# Mutating a minibinder against tubulin-specific chaperone A

The target is tubulin-specific chaperone A from Hymenochaetaceae.

Target sequence: MSDDKTIIRQLKIKTGVVKRLTKENGLYKKEIETLQKSADSLEAQGAEGADVRNAQNLVKETVRVLDDTLTRLKDAVGDLQDYVVSVESKENIAKDESLAAAKTALEEAGLVVGSEA

Starting binder, the first reference: SLEDEENEDLLDKVVAEILELAEENPDDSEFEEYERKFKKLEEIGKRNEKARELVIESLELLKLYFASPGFRRVGRIIEEIIEDLKQ

Co-folded model of the target and the binder:
Amino acid sequence: MSDDKTIIRQLKIKTGVVKRLTKENGLYKKEIETLQKSADSLEAQGAEGADVRNAQNLVKETVRVLDDTLTRLKDAVGDLQDYVVSVESKENIAKDESLAAAKTALEEAGLVVGSEA
Amino acid sequence: SLEDEENEDLLDKVVAEILELAEENPDDSEFEEYERKFKKLEEIGKRNEKARELVIESLELLKLYFASPGFRRVGRIIEEIIEDLKQ
């Protein structure tokens, strides 16, 4: 059984986790903007206080989901980065596309994690 | 062994299918398709001890992939399969 196959499979899944969390972080940010505009519109229309409050609570809940997503992204980035360091010098891994994809995913995630710091 | 190589190749294919499905279907809306693919992983993991270890390892990572709110049912199946394989 080849350790290289296991390493490549691990790189692909860990990279997928980072890429998915990076994408979801962006999607939640956009959703928060939309929900905030909806809440603001209800308030400007003179909607009932309960309706405005419910819309504002939805924004707050979505912010909480974004915060959780960012925490998970930071953990996944650290895990993938540590794994890359541990395997990148192996000749068959250094040549493999999964290592390049992992490094690209780390770079893109770094832009997100750094902007939230 | 030839059997171990065949199991690992099949594992690699099913994992790739799961990740591709997830790129196209970012939530539980295709739950039955996800269920079928994860059941294939479970089947591979029941073939022998080495396959079992590799499948559990992959499922633990995939659990992290599917930990988002939109994948509650997929996440539950992954956990159930890990528990069943560890018995």

All structures and effects described here are a model's predictions, not measurements.

## P26S and L61F

The binder's loop residue P26 hydrogen-bonds through the backbone to the target's R20, while L61 in helix 3 packs against target Q10, I13 and K14. What happens with serine and phenylalanine in their places?

The mutant ranks far worse, and the reference stays. F61 keeps leucine's partners, but S26 loses the hydrogen bond. A looser loop or an ill-fitting ring could be responsible; the pair cannot tell us which.

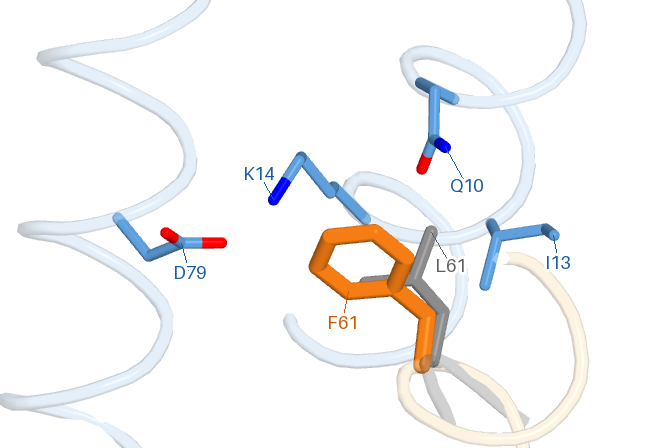
L61F beside target Q10, I13 and K14, with the old side chain gray, the new one orange and target residues blue. Each close-up shows one of several predicted models, with close polar atoms joined by dashes; the description keeps to bonds found in a majority of the models.

## L11V

In binder helix 1, L11 rests against the target's R9. How does the shorter valine fare?

It ranks worse and is dropped. V11 only grazes R9, suggesting that leucine's reach is needed to cover the arginine's hydrocarbon stem. Farther away, binder A22 and Y65 gain hydrogen bonds to target R20, while P26 loses its own.

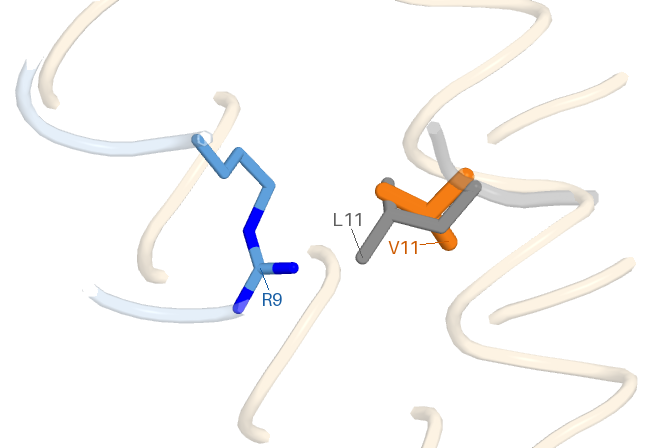
L11V next to target R9.

## L54F

L54, in binder helix 3, only brushes the target's T6 and R9. Does an aromatic ring here make a difference?

The ranking is about the same, so leucine stays. F54 is just as loosely engaged with both residues, and its added bulk seems to find nothing more to cover.

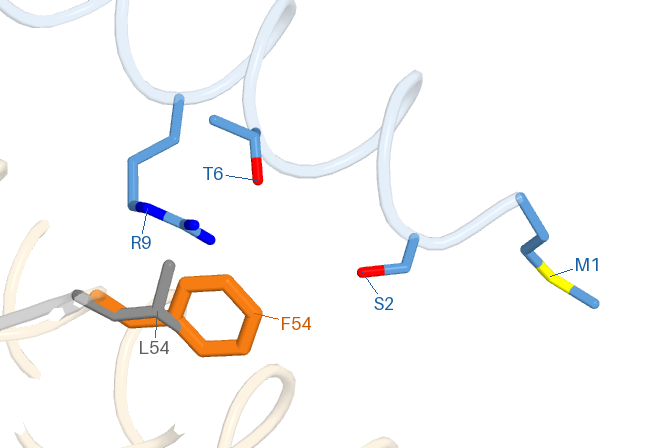
L54F with target M1, S2, T6 and R9.

## L62F

Also in helix 3, the binder's L62 packs against target I13. What does phenylalanine do at this position?

The predicted effect is positive, and this mutant becomes the reference. F62 still meets I13, while binder V15 gains packing on target R9 and binder L19 on target K12. The broader ring may fill the space beside the hydrophobic isoleucine more fully and help seat helix 1.

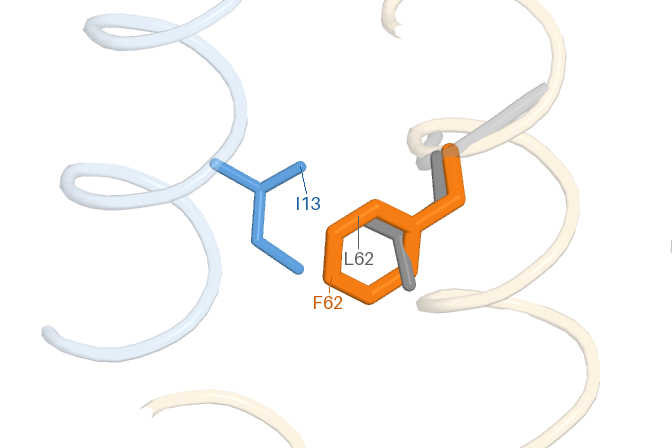
L62F beside target I13.

## A22G

The binder's A22, late in helix 1, makes a backbone hydrogen bond with target R20. What follows from removing its methyl group?

By the model, the mutant is more likely to bind, and it takes over as the reference. G22 keeps the same bond, so the contacts do not explain the gain. Glycine might give the arginine more room against the backbone.

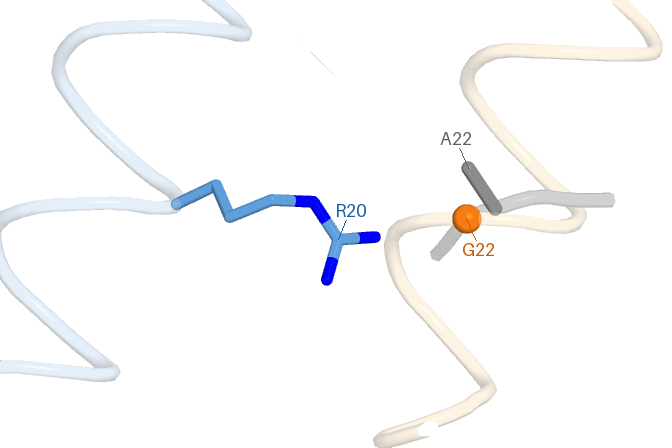
A22G with target R20.

## K50N

K50 in binder helix 3 lies at the fringe, just reaching target S2. How does a shorter, uncharged asparagine compare?

The predicted effect is neutral, and the mutation is left out. N50 has no lasting contact with the target, and binder E8 loses a salt bridge to target R9. Neither contact appears decisive.

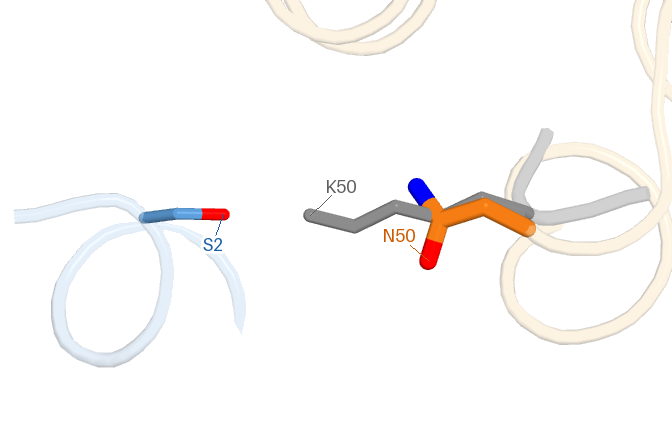
K50N near target S2.

## L19V

On helix 1, the binder's L19 lies against target K12 and I13. What is the effect of trimming it to valine?

The model finds this mutant less likely to bind, so L19 remains. V19 loses K12 and scarcely reaches I13, and the salt bridge from binder D12 to target K5 disappears. Valine is probably too short to span this hydrophobic surface.

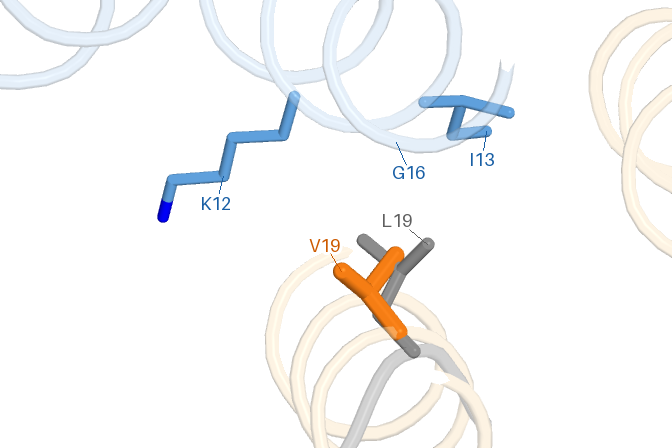
L19V with target K12, I13 and G16.

## S68R

S68, in the binder loop after helix 3, hydrogen-bonds to target E24. What happens when it becomes a long, positively charged arginine?

The predicted effect is negative, and serine is retained. R68 forms a salt bridge with E24 and packs against it and target R20, but this puts two positive charges close together. Binder Y65 loses its backbone bond to R20, F71 its packing on R20, and E23 its salt bridge to target K19. Repulsion and crowding likely outweigh the new pairing.

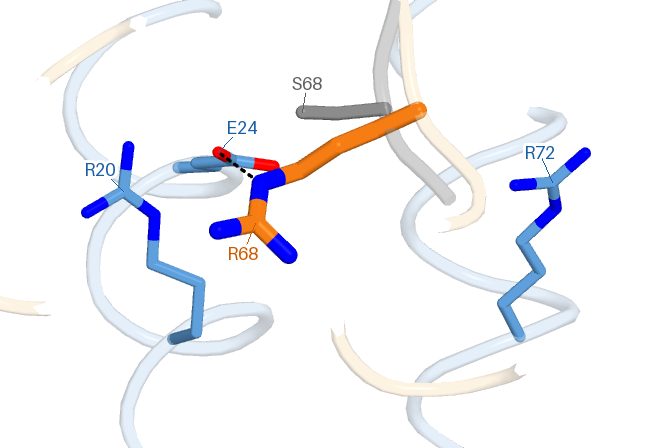
S68R among target R20, E24 and R72.

## P26D and A67G

In the current reference, binder P26 has no persistent target contact, and A67 only skims target R72. How do aspartate and glycine perform at these loop positions?

Together they rank better, giving a new reference. D26 forms a salt bridge with target K23 and packs against target L27, while G67 still skims R72. Binder N25 gains a backbone bond to target R20, and P69 packs on target V65. Meanwhile, binder L61 leaves target Q10, and Y65 loses its backbone bond to R20. The new charge pair is a plausible cause, although neither mutation is tested alone.

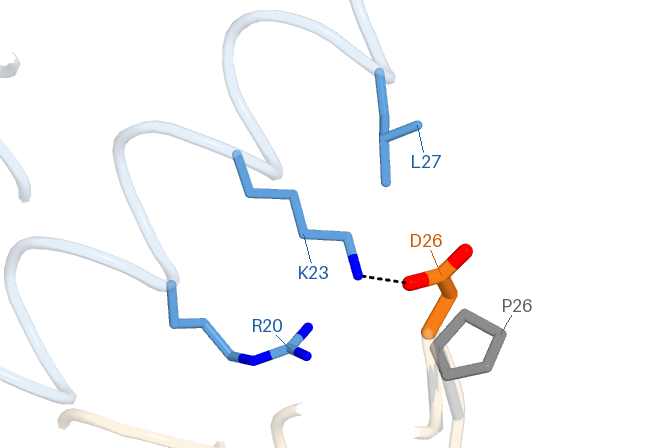
P26D with target R20, K23 and L27.

## S58Y and L61I

In binder helix 3, S58 lightly touches target R9 and I13, and L61 packs against target I13 and K14. What comes of combining tyrosine at 58 with isoleucine at 61?

The predicted effect is strongly negative, and both are discarded. Y58 packs on R9 and I13 and hydrogen-bonds to R9, but I61 loses K14, and binder L64 loses target V17. The bulky tyrosine may prop the helix away, or the branched isoleucine may fit poorly; their effects cannot be separated.

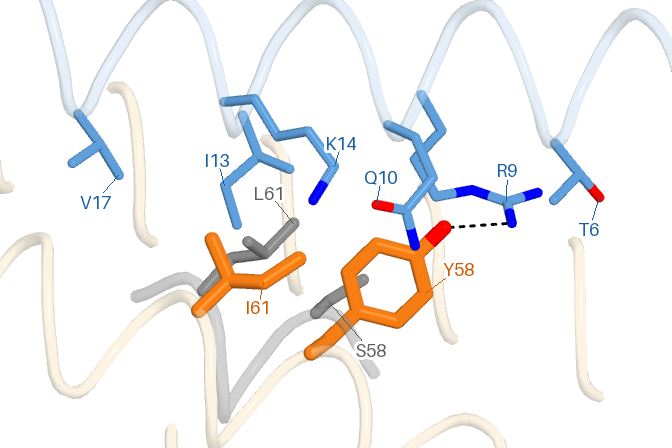
S58Y and L61I with target R9, Q10, I13, K14 and V17.

## L54M

The binder's L54 remains in glancing contact with target T6 and R9. How does flexible methionine do here?

The ranking barely moves, and the reference stands. M54 merely brushes R9. With phenylalanine also neutral, this peripheral position seems indifferent to the shape of its hydrophobic side chain.

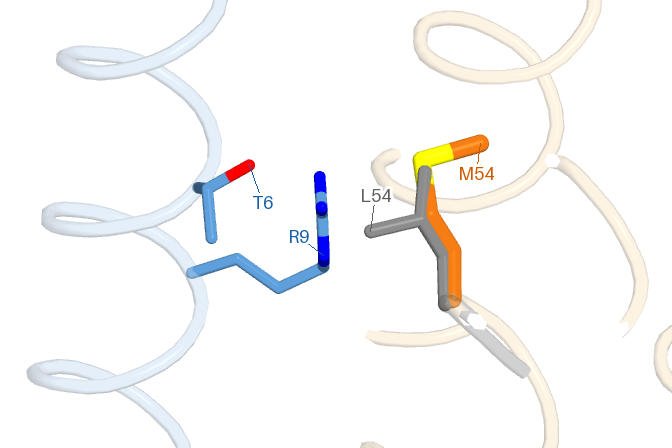
L54M near target T6 and R9.

## S58E

The binder's small S58 hardly reaches target R9 and I13. What does a negatively charged glutamate change?

There is no clear predicted effect, so serine stays. Yet E58 packs against both residues and forms a salt bridge with R9, and binder E8 gains a hydrogen bond to target T6. Binder E8 and D12 already pair with R9 in the reference, so another acid may add little.

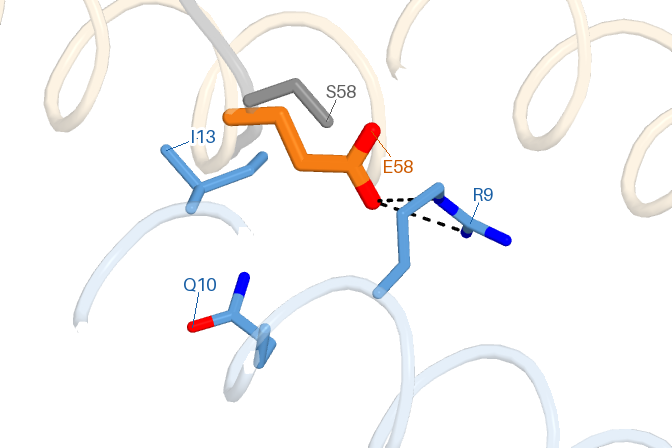
S58E with target R9, Q10 and I13.

## E57D

E57 in binder helix 3 now makes only slight contact with target T6 and Q10. Does it matter if this acid is shortened?

The mutant ranks level with the reference and is not adopted. D57 retains only a light touch on Q10, suggesting that glutamate's extra length contributes little.

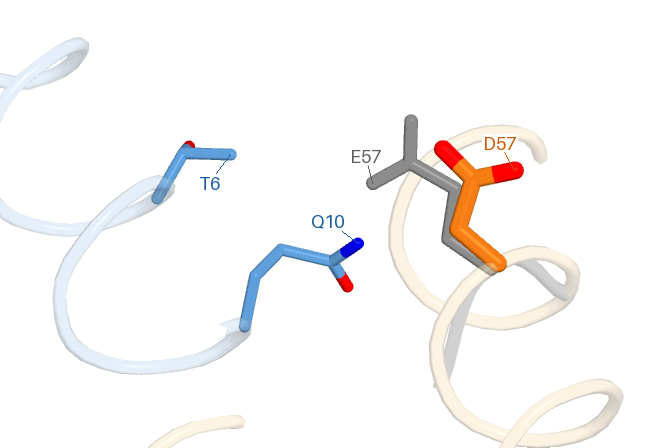
E57D near target T6 and Q10.

## D12F and L19W

In binder helix 1, D12 forms salt bridges with target K5 and R9, and L19 packs against target K12. How does the design respond to aromatic residues at both positions?

By the model, it is far less likely to bind, and the reference is unchanged. The binder shifts, with F12 against target R9 and I13, and W19 against I13 and G16. Binder E8 and L11 lose their hold on R9, and N25 its bond to target R20. New contacts, including a salt bridge from binder D9 to R9, do not compensate. Lost charge, added bulk or both may be the cause.

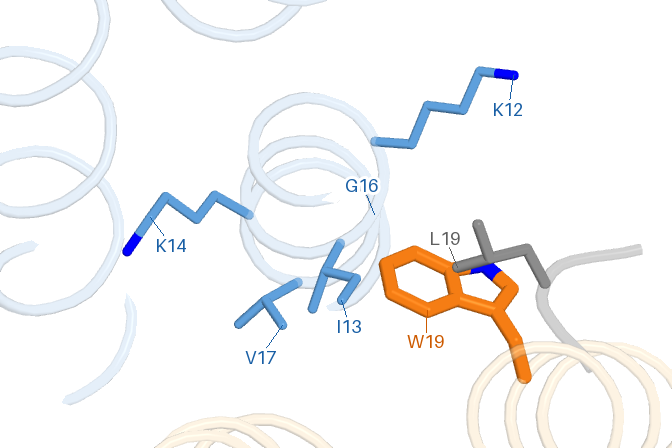
L19W with target K12, I13, K14, G16 and V17.

## E57F

The binder's E57 sits loosely beside target T6 and Q10. What if phenylalanine replaces the acid?

The predicted effect is negligible, and glutamate remains. F57 does pack against Q10, but covering this polar residue seems to be worth little. As with aspartate, the position looks tolerant.

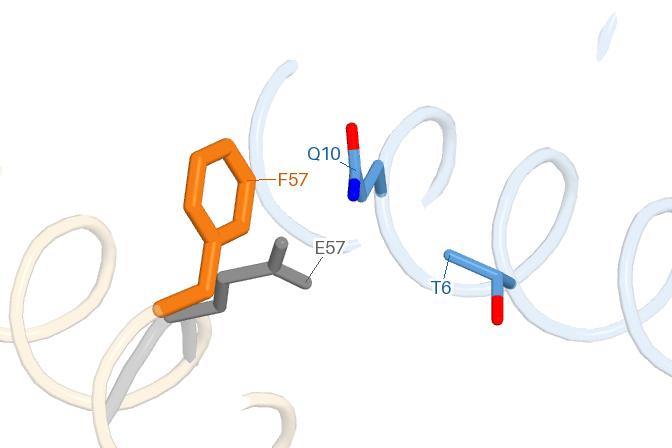
E57F beside target T6 and Q10.

## V15I

V15 in binder helix 1 packs against target R9 and I13. What does isoleucine's extra carbon do?

The two designs rank about equally, and valine is kept. I15 has the same partners, so either branched side chain appears to cover this patch adequately.

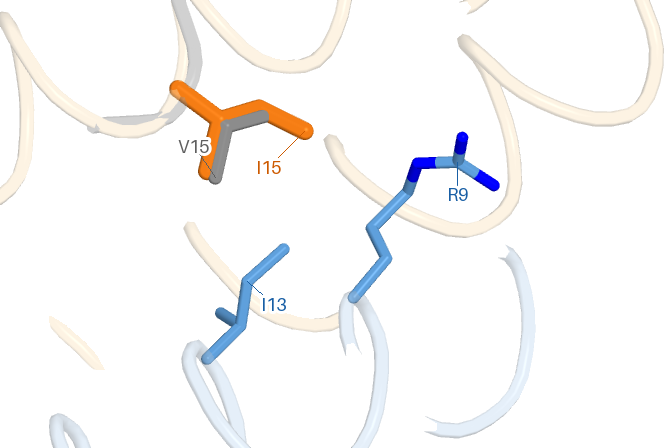
V15I with target R9 and I13.

## E8Q

The binder's E8, in helix 1, hydrogen-bonds to target S2 and forms a salt bridge with target R9. What is the result of removing its charge?

The mutant is about as likely to bind, by the model, and is not carried forward. Q8 packs on target K5 and hydrogen-bonds to target T6 and R9, while binder D12 loses its bridge to K5. The amide's hydrogen bonds may stand in for the charge pair.

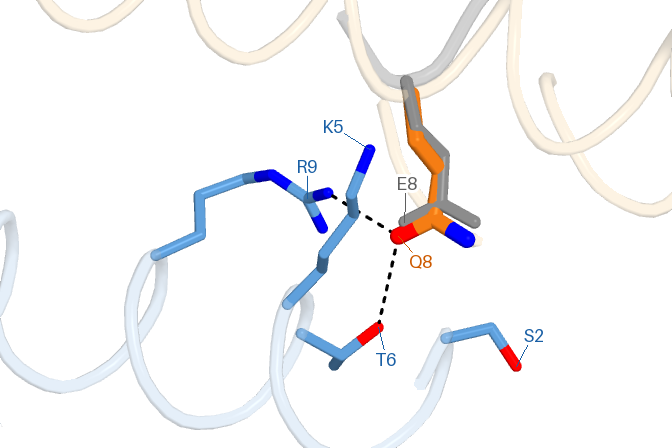
E8Q with target S2, K5, T6 and R9.

## N25Q

The binder's loop residue N25 bonds to target R20 through the backbone. Does lengthening its side chain matter?

The ranking is essentially unchanged, so asparagine stays. Q25 makes the same bond, as expected of a contact that does not use the side chain.

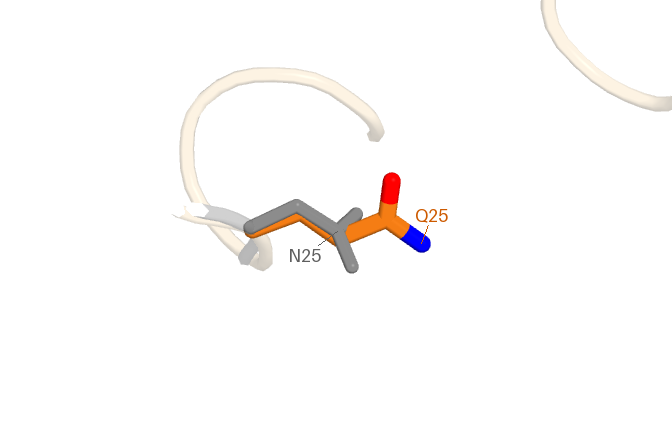
N25Q, with no target residue close enough to be drawn.

## The resulting design

The best design carries A22G, P26D, L62F and A67G. It ranks far better than the starting binder, and the model is confident in its interface.

Final sequence: SLEDEENEDLLDKVVAEILELGEENDDDSEFEEYERKFKKLEEIGKRNEKARELVIESLELFKLYFGSPGFRRVGRIIEEIIEDLKQ

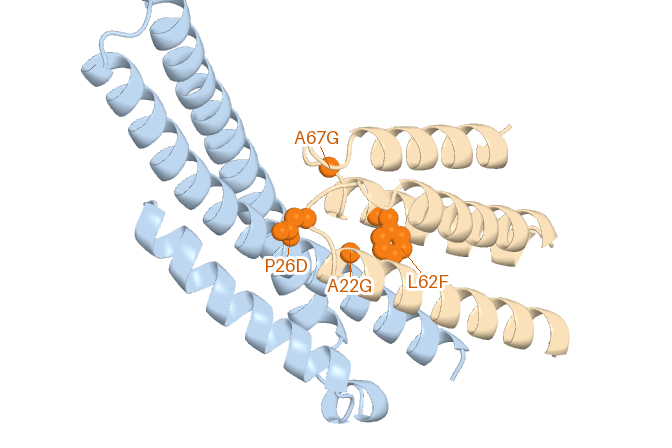
The final complex, with the target pale blue, the binder pale orange and the side chains that differ from the start as orange spheres.

## What the target wants from a binder

The predictions favor hydrophobic cover along the target's helical face from R9 through I13 to V17, supplied by binder L11, V15, L19, L61, F62, L64 and Y65. Leucine is preferred to valine at 11 and 19, phenylalanine to leucine at 62, and either valine or isoleucine serves at 15. Leucine is the cautious choice at 61, though its replacements are tested only in pairs.

Around this strip, the modelled interface places acids opposite the target's positive charges: binder D9 and D12 at K5, E8 and D12 at R9, E23 at K19, and D26 at K23. Glutamine also serves at 8. Target R20 is held by the backbone of binder G22 and N25 and by the rings of Y65 and F71. Nearby, the predictions favor glycine at binder position 22, serine at 68 facing target E24, and D26 together with G67.

The model argues against shortening the leucines at 11 and 19, bringing a positive charge near target R20, and the bulky combinations D12F with L19W, S58Y with L61I, and P26S with L61F. The mutations tried at binder positions 50, 54 and 57 make little difference, and an added contact, even a salt bridge, need not improve predicted binding.